The surface this binder covers runs from the strands of a bacterial enzyme onto its neighboring loops, mixing exposed phenylalanines and a proline with charged side chains. The target is an RNA 2',3'-cyclic phosphodiesterase from an unclassified Desulfosporosinus, and the binder is a 70-residue, three-helix minibinder. Every structure and binding outcome here is computed rather than measured.

Target: MRIFVSIGWSQETIAFLQTWQVKLQQEYGIKGYWQKPNNLHLTLKFLGEVGELKIKDIHKALKEVGSQFCPFEIIFQDLGVFPTIKAPRILWMGVQSTVLISLQIAIESALRNIGITPEFRSYQPHITLASGGIDGINENILKKDRTILRTETVATFELMQSVNERGGHIYRSIRSYPLKKGDATI

Starting binder: NDDLELLTDAQFKLGMSILVKMAMMLEMRRAAGLSKKEYEFQADIILELFDMVYKMSNPAQKERYDYIMQ

Here is the predicted structure of the unmutated complex.
């Protein structure tokens, strides 16, 4: 089973992201394979192919992480490309939050404790708007001007399955983990 | 078969980590005024190294590579 850990979005946030996808296509003339609404997400950890017994351990570890955090705010800010403007593979919207970084670190630590090697790369939170076939990038859309495009509260994170089907990837939620630190009944 | 020596998982992870960081730092320097000639020279090197890592990757590493690059 191919799995990853992510934050999924409300319908309002999906609509906001789609407005930007349309704006980038129609107003800026940018081409690419635009991410489908149901596939818009923020990845916390990519796991790849994982066996059934390991998935059980992953569930336990992620549930524990969810008990350590309260709901927190994130800021949608900036657009970027990767790896380079010369040959872009990803067009993304940036996300800013110190608590999100702490959550990702906690996920890496919890998964390391069950034998999953941590990512060596620095975590760079982002939302892929388009992948592959990217053309027409204008440097003006990549300037960093500190404009806050949206604020949203994160209250859960997800364990996701990635399934390859005709026409691209389908993402299905396997389990949701509420952020409920201190949510004990007295 | 000695036609192609594949990366160990440690080599793949380190190589991708370095290349991703180099690409991100190059884009920051471009935004800060790095000359077009210097940018294009470094971008060409980084892109060639990404291609080399892909060619030396086993199937599982190629899956992770595609995830990073998509």

At the start, binder helix 1 lies against target Phe82, Pro83 and Phe120, helix 2 follows the target loop from Pro83 to Ala87, and helix 3 reaches target Arg2, Thr43 and Phe46. Each trial mutates the binder and is compared with the working design, the best one so far.

Trial 1, p.Ala43Thr/p.Glu63Tyr, is predicted to make the binder hold the target less well. On helix 2, Ala43 contacts target Thr84 and Lys86, whereas threonine keeps only Thr84, although binder Tyr39 and Glu40 gain contact with Lys86. On helix 3, Tyr63 rests against target Arg2, Phe46 and Gly48 but gives up the glutamate's salt bridge to Arg2. Losing that charge pair may matter, though either mutation could be responsible.

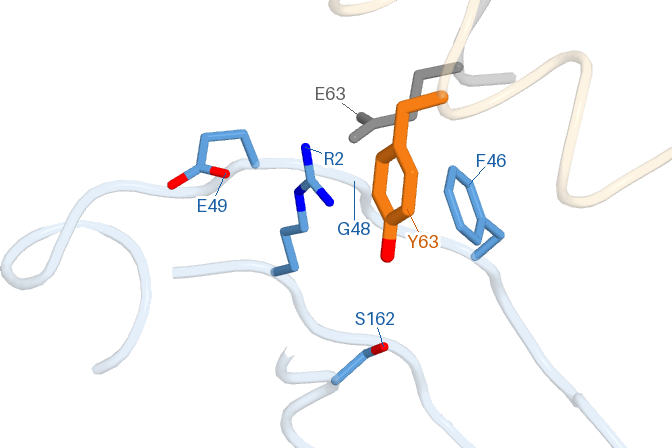
The p.Glu63Tyr site near target Arg2, Phe46 and Gly48, with the old side chain gray, the new one orange and target residues blue. Here and below, any dashes link polar atoms that lie close in one sampled model; the discussion ignores those that don't recur across predictions.

Trial 2, p.Tyr39Leu/p.Glu40Lys, gives a binder that is likely much looser than the working design. No reliable bound arrangement emerges, so only the old helix 2 contacts can guide us. Leucine cannot make Tyr39's hydrogen bond to the backbone of target Ile85, and Lys40 brings positive charge near target Lys86, which Glu40 only grazes. Both are plausible costs.

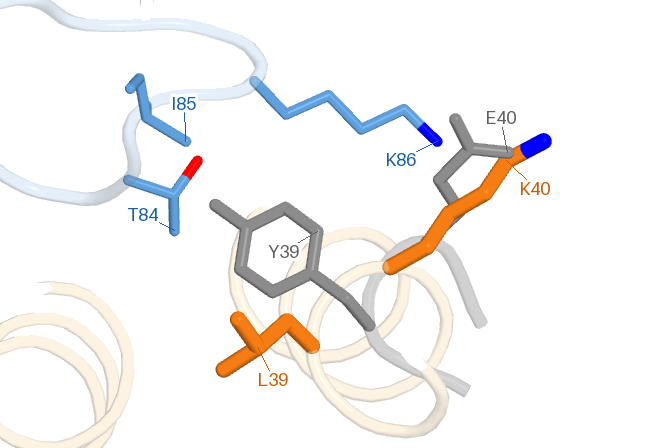
The p.Tyr39Leu/p.Glu40Lys sites beside target Thr84, Ile85 and Lys86.

In trial 3, p.Glu40Tyr/p.Gln70Arg is computed to be unfavorable. Tyr40 leans on target Lys86, and at the binder's tail Arg70 hydrogen bonds to target Tyr171, where glutamine merely brushes Ile90, Thr128 and Ser131. These added contacts do not explain the decline.

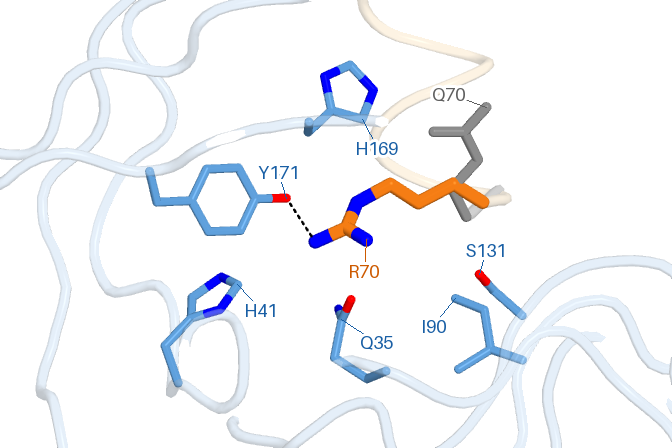
The p.Gln70Arg site with target Ile90, Ser131 and Tyr171.

In trial 4, the binder with p.Phe50Lys is expected to bind far less avidly than the working design. Phe50, on helix 2, sits against target Pro83, and the mutant has no dependable modelled placement. Aromatic rings pair well with proline, so a charged, flexible lysine probably suits this nonpolar spot badly.

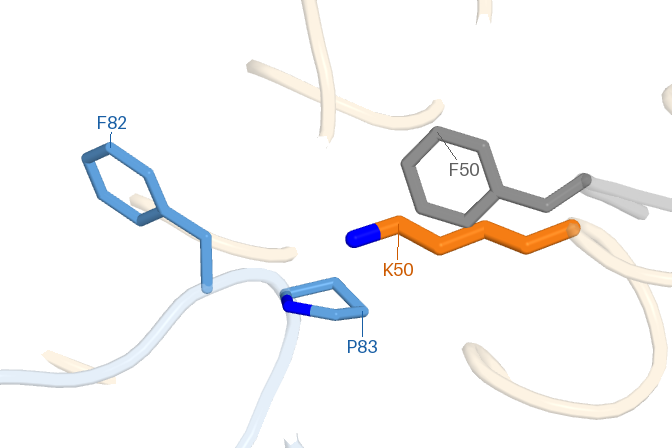
The p.Phe50Lys site beside target Phe82 and Pro83.

With p.Arg64Tyr in trial 5, predicted affinity increases. Arg64, on helix 3, contacts target Phe46, hydrogen bonds to its backbone and forms a salt bridge with Glu119. Tyrosine instead lies against target Glu119 and Phe120 and hydrogen bonds to Glu119 and Arg121. A ring with a polar tip seems to suit this mixed patch, and it also removes a positive charge near Arg121. The working design now carries Tyr64.

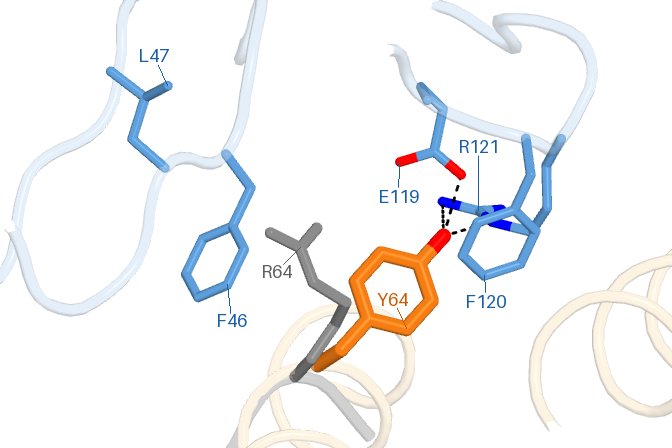
The p.Arg64Tyr site among target Phe46, Glu119, Phe120 and Arg121.

Versus that design, the p.Tyr67Arg variant of trial 6 is probably a much weaker binder. Tyr67, on helix 3, covers target Thr43 and Phe46, while arginine retains only Phe46. Binder Glu63, Tyr64 and Met69 also lose packing against target Phe46, Glu119 and Arg89, respectively, suggesting that the ring helps seat the whole helix.

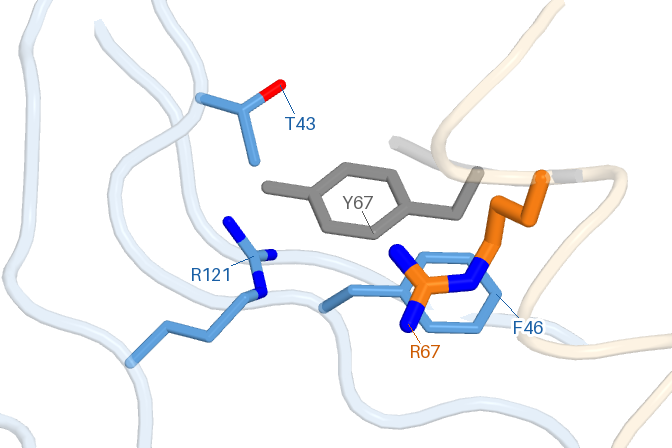
The p.Tyr67Arg site with target Thr43, Phe46 and Arg121.

Trial 7, p.Phe50Leu/p.Tyr67Glu, makes predicted binding far worse. Leu50 still meets target Pro83. Glu67 keeps target Phe46 and gains a salt bridge to Arg2, but Thr43 is lost, as is the contact between binder Glu63 and Phe46. The new charge pair does not rescue this variant, and the damage cannot be assigned to either mutation alone.

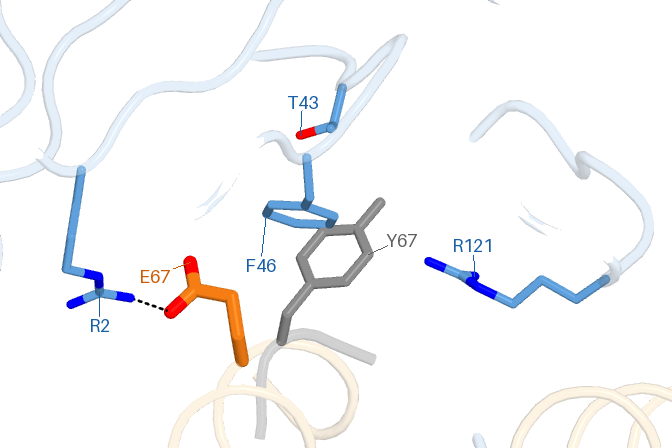
The p.Tyr67Glu site with target Arg2, Thr43 and Phe46.

Trial 8, p.Tyr67Met, likely leaves the binder much looser. Methionine also holds target Phe46 without Thr43. Binder Tyr39 gains a hydrogen bond to the backbone of target Lys86, but binder Lys13, Ala43 and Glu63 lose packing on target Phe120, Thr84 and Phe46, respectively. Since even an uncharged replacement fares poorly, tyrosine's broad, rigid shape is probably what counts.

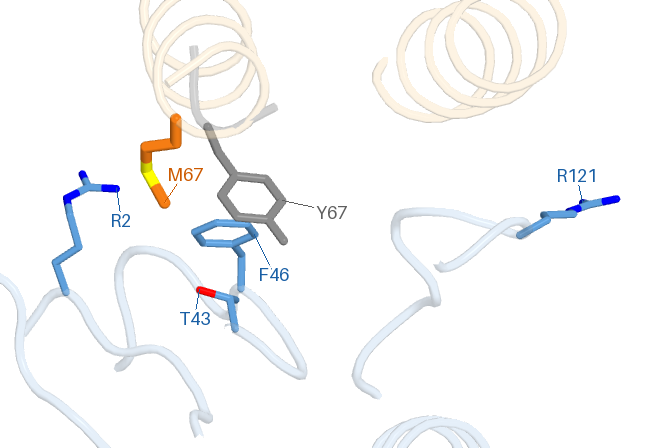
The p.Tyr67Met site with target Arg2, Thr43 and Phe46.

In trial 9, p.Lys13Gly/p.Glu27Gln is unfavorable in the model. Both sites lie on helix 1. Lys13 rests on target Phe120, which glycine scarcely reaches, and glycine also tends to destabilize helices. Position 27 trades faint contact with target Ile85 and Leu142 for equally faint contact with Val81. The loss at Phe120 is the more visible change, but it is not tested separately.

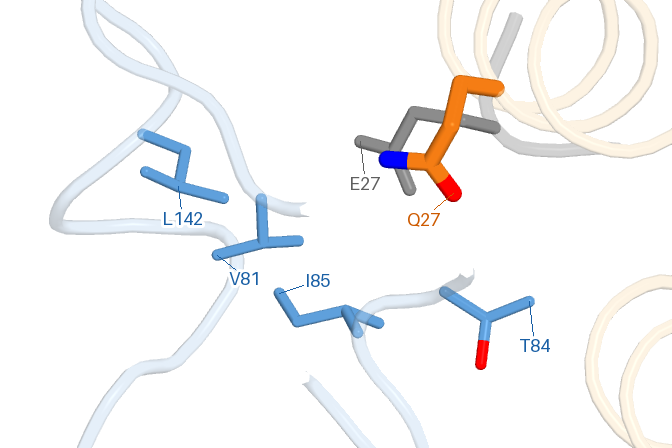
The p.Glu27Gln site near target Val81, Ile85 and Leu142.

In trial 10, the p.Glu63Pro binder should, by prediction, bind less avidly than the working design. Glu63 lies against target Arg2 and Phe46 and forms a salt bridge with Arg2, whereas proline hardly meets either. As in trial 1, the charge pair disappears, and proline may also strain helix 3.

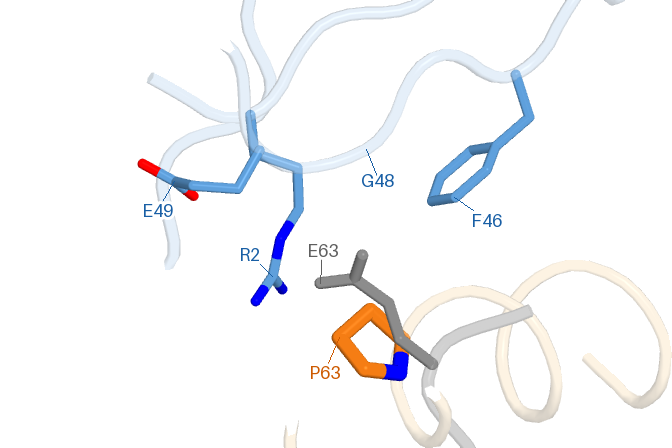
The p.Glu63Pro site near target Arg2 and Phe46.

With p.Lys21Leu/p.Phe50Lys in trial 11, predicted affinity falls sharply. Lys21, on helix 1, only skims target Ser122, while Phe50 supplies the contact with target Pro83. Again the model finds no trustworthy docking. Lys50 alone has this effect in trial 4, so we learn little about Leu21 except that it offers no rescue.

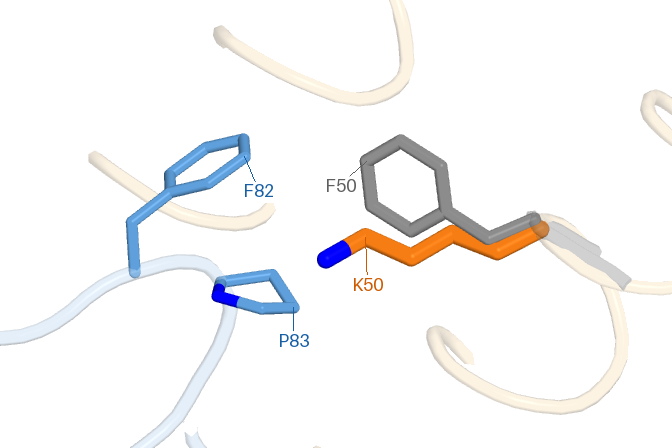
The p.Phe50Lys site near target Phe82 and Pro83, with the variant laid onto the earlier design's pose.

Versus the working design, the p.Glu40Asp/p.Glu63Asp variant of trial 12 is probably the stronger binder. Each acid becomes one carbon shorter. Asp40 settles against target Lys86, and Asp63 keeps the salt bridge to target Arg2 while giving up the glutamate's packing on Arg2 and Phe46. Shorter acids may meet these positive partners with less flexibility to lose, though neither mutation earns the credit alone. Both join Tyr64 in the working design.

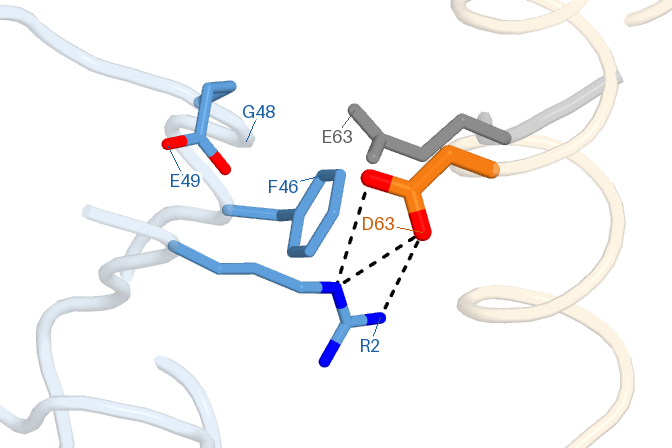
The p.Glu63Asp site near target Arg2 and Phe46.

Trial 13 applies p.Tyr67Arg to this updated design and makes its predicted binding far worse. Arginine again keeps target Phe46 and loses Thr43, and here its positive charge sits close to target Arg2. Binder Gln70 also loses a backbone hydrogen bond with target Thr128. Repulsion may add to the cost, but the missing ring is what every replacement at position 67 shares.

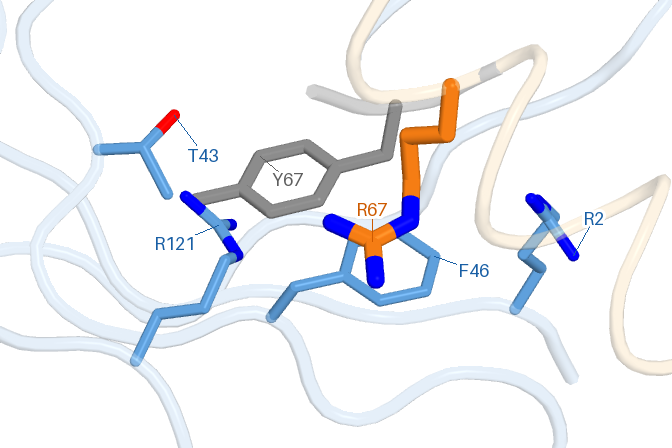
The p.Tyr67Arg site with target Arg2, Thr43 and Phe46.

Trial 14, p.Leu47Asp, yields a binder that is likely tighter. Leu47, on helix 2, touches target Thr84 and Ala87. Aspartate keeps Ala87 and adds a salt bridge and a backbone hydrogen bond with target Arg89. Nearby, binder Glu27 gains contact with target Thr84 and a hydrogen bond to the Ile85 backbone, and binder Tyr39 bonds to the Lys86 backbone. Binder Val20, Met24 and Tyr39 lose packing on target Arg121, Gln124 and Ile85, respectively. Pairing with the loop's positive charge appears to outweigh these losses, and Asp47 enters the working design.

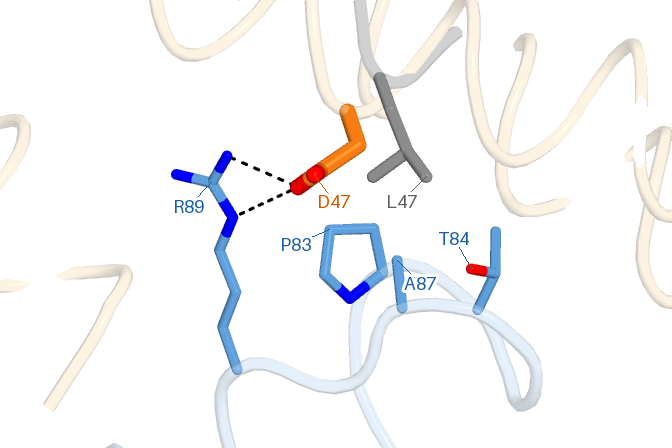
The p.Leu47Asp site beside target Thr84, Ala87 and Arg89.

In trial 15, p.Ala23Leu is predicted to be strongly unfavorable. Ala23, on helix 1, fits against target Pro83, and the leucine variant has no credible bound model. The likeliest reading is that the larger side chain does not fit where the helix approaches the loop so closely.

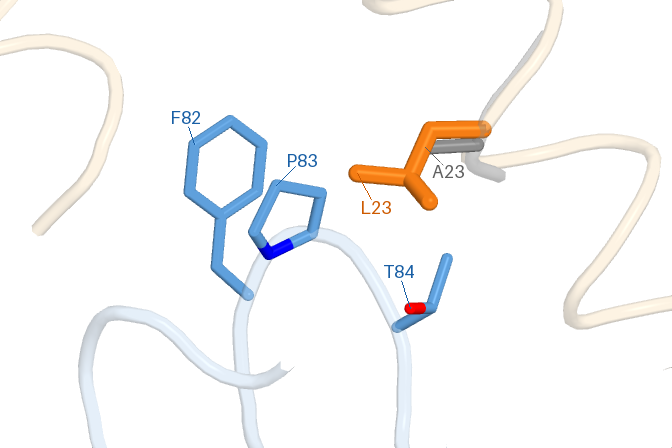
The p.Ala23Leu site near target Phe82, Pro83 and Thr84, with the variant laid onto the earlier design's pose.

The best design overall is the one from trial 14, p.Glu40Asp/p.Leu47Asp/p.Glu63Asp/p.Arg64Tyr. It is predicted to bind far better than the starting binder, and its interface is modelled with confidence.

Final binder: NDDLELLTDAQFKLGMSILVKMAMMLEMRRAAGLSKKEYDFQADIIDELFDMVYKMSNPAQKDYYDYIMQ

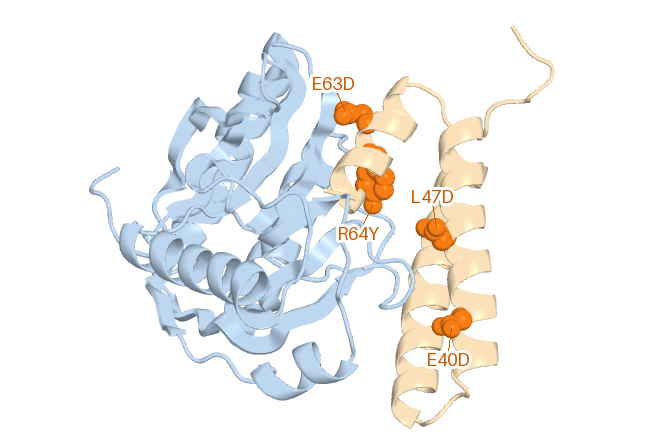
The whole final complex, with the target pale blue, the binder pale orange and side chains that differ from the start shown as orange spheres.

For this target, the predictions favor aromatic side chains on the exposed hydrophobic patches: binder Tyr67 over target Thr43 and Phe46, Tyr64 against Phe46 and the loop from Glu119 to Arg121, and Phe50 on Pro83, with a small Ala23 meeting that same proline. They favor acids opposite the target's positive charges, with binder Asp47 and Asp51 at Arg89, Asp40 and Asp44 at Lys86, and Asp63 at Arg2. Binder Tyr39 and Glu27 add hydrogen bonds to the target's loop backbone, and Arg30 pairs with target Glu139, though their separate contributions are untested. The changes to avoid, by these predictions, are replacing the ring at position 67, putting lysine at 50, adding bulk at 23 and, less certainly, removing the acid at 40 or 63.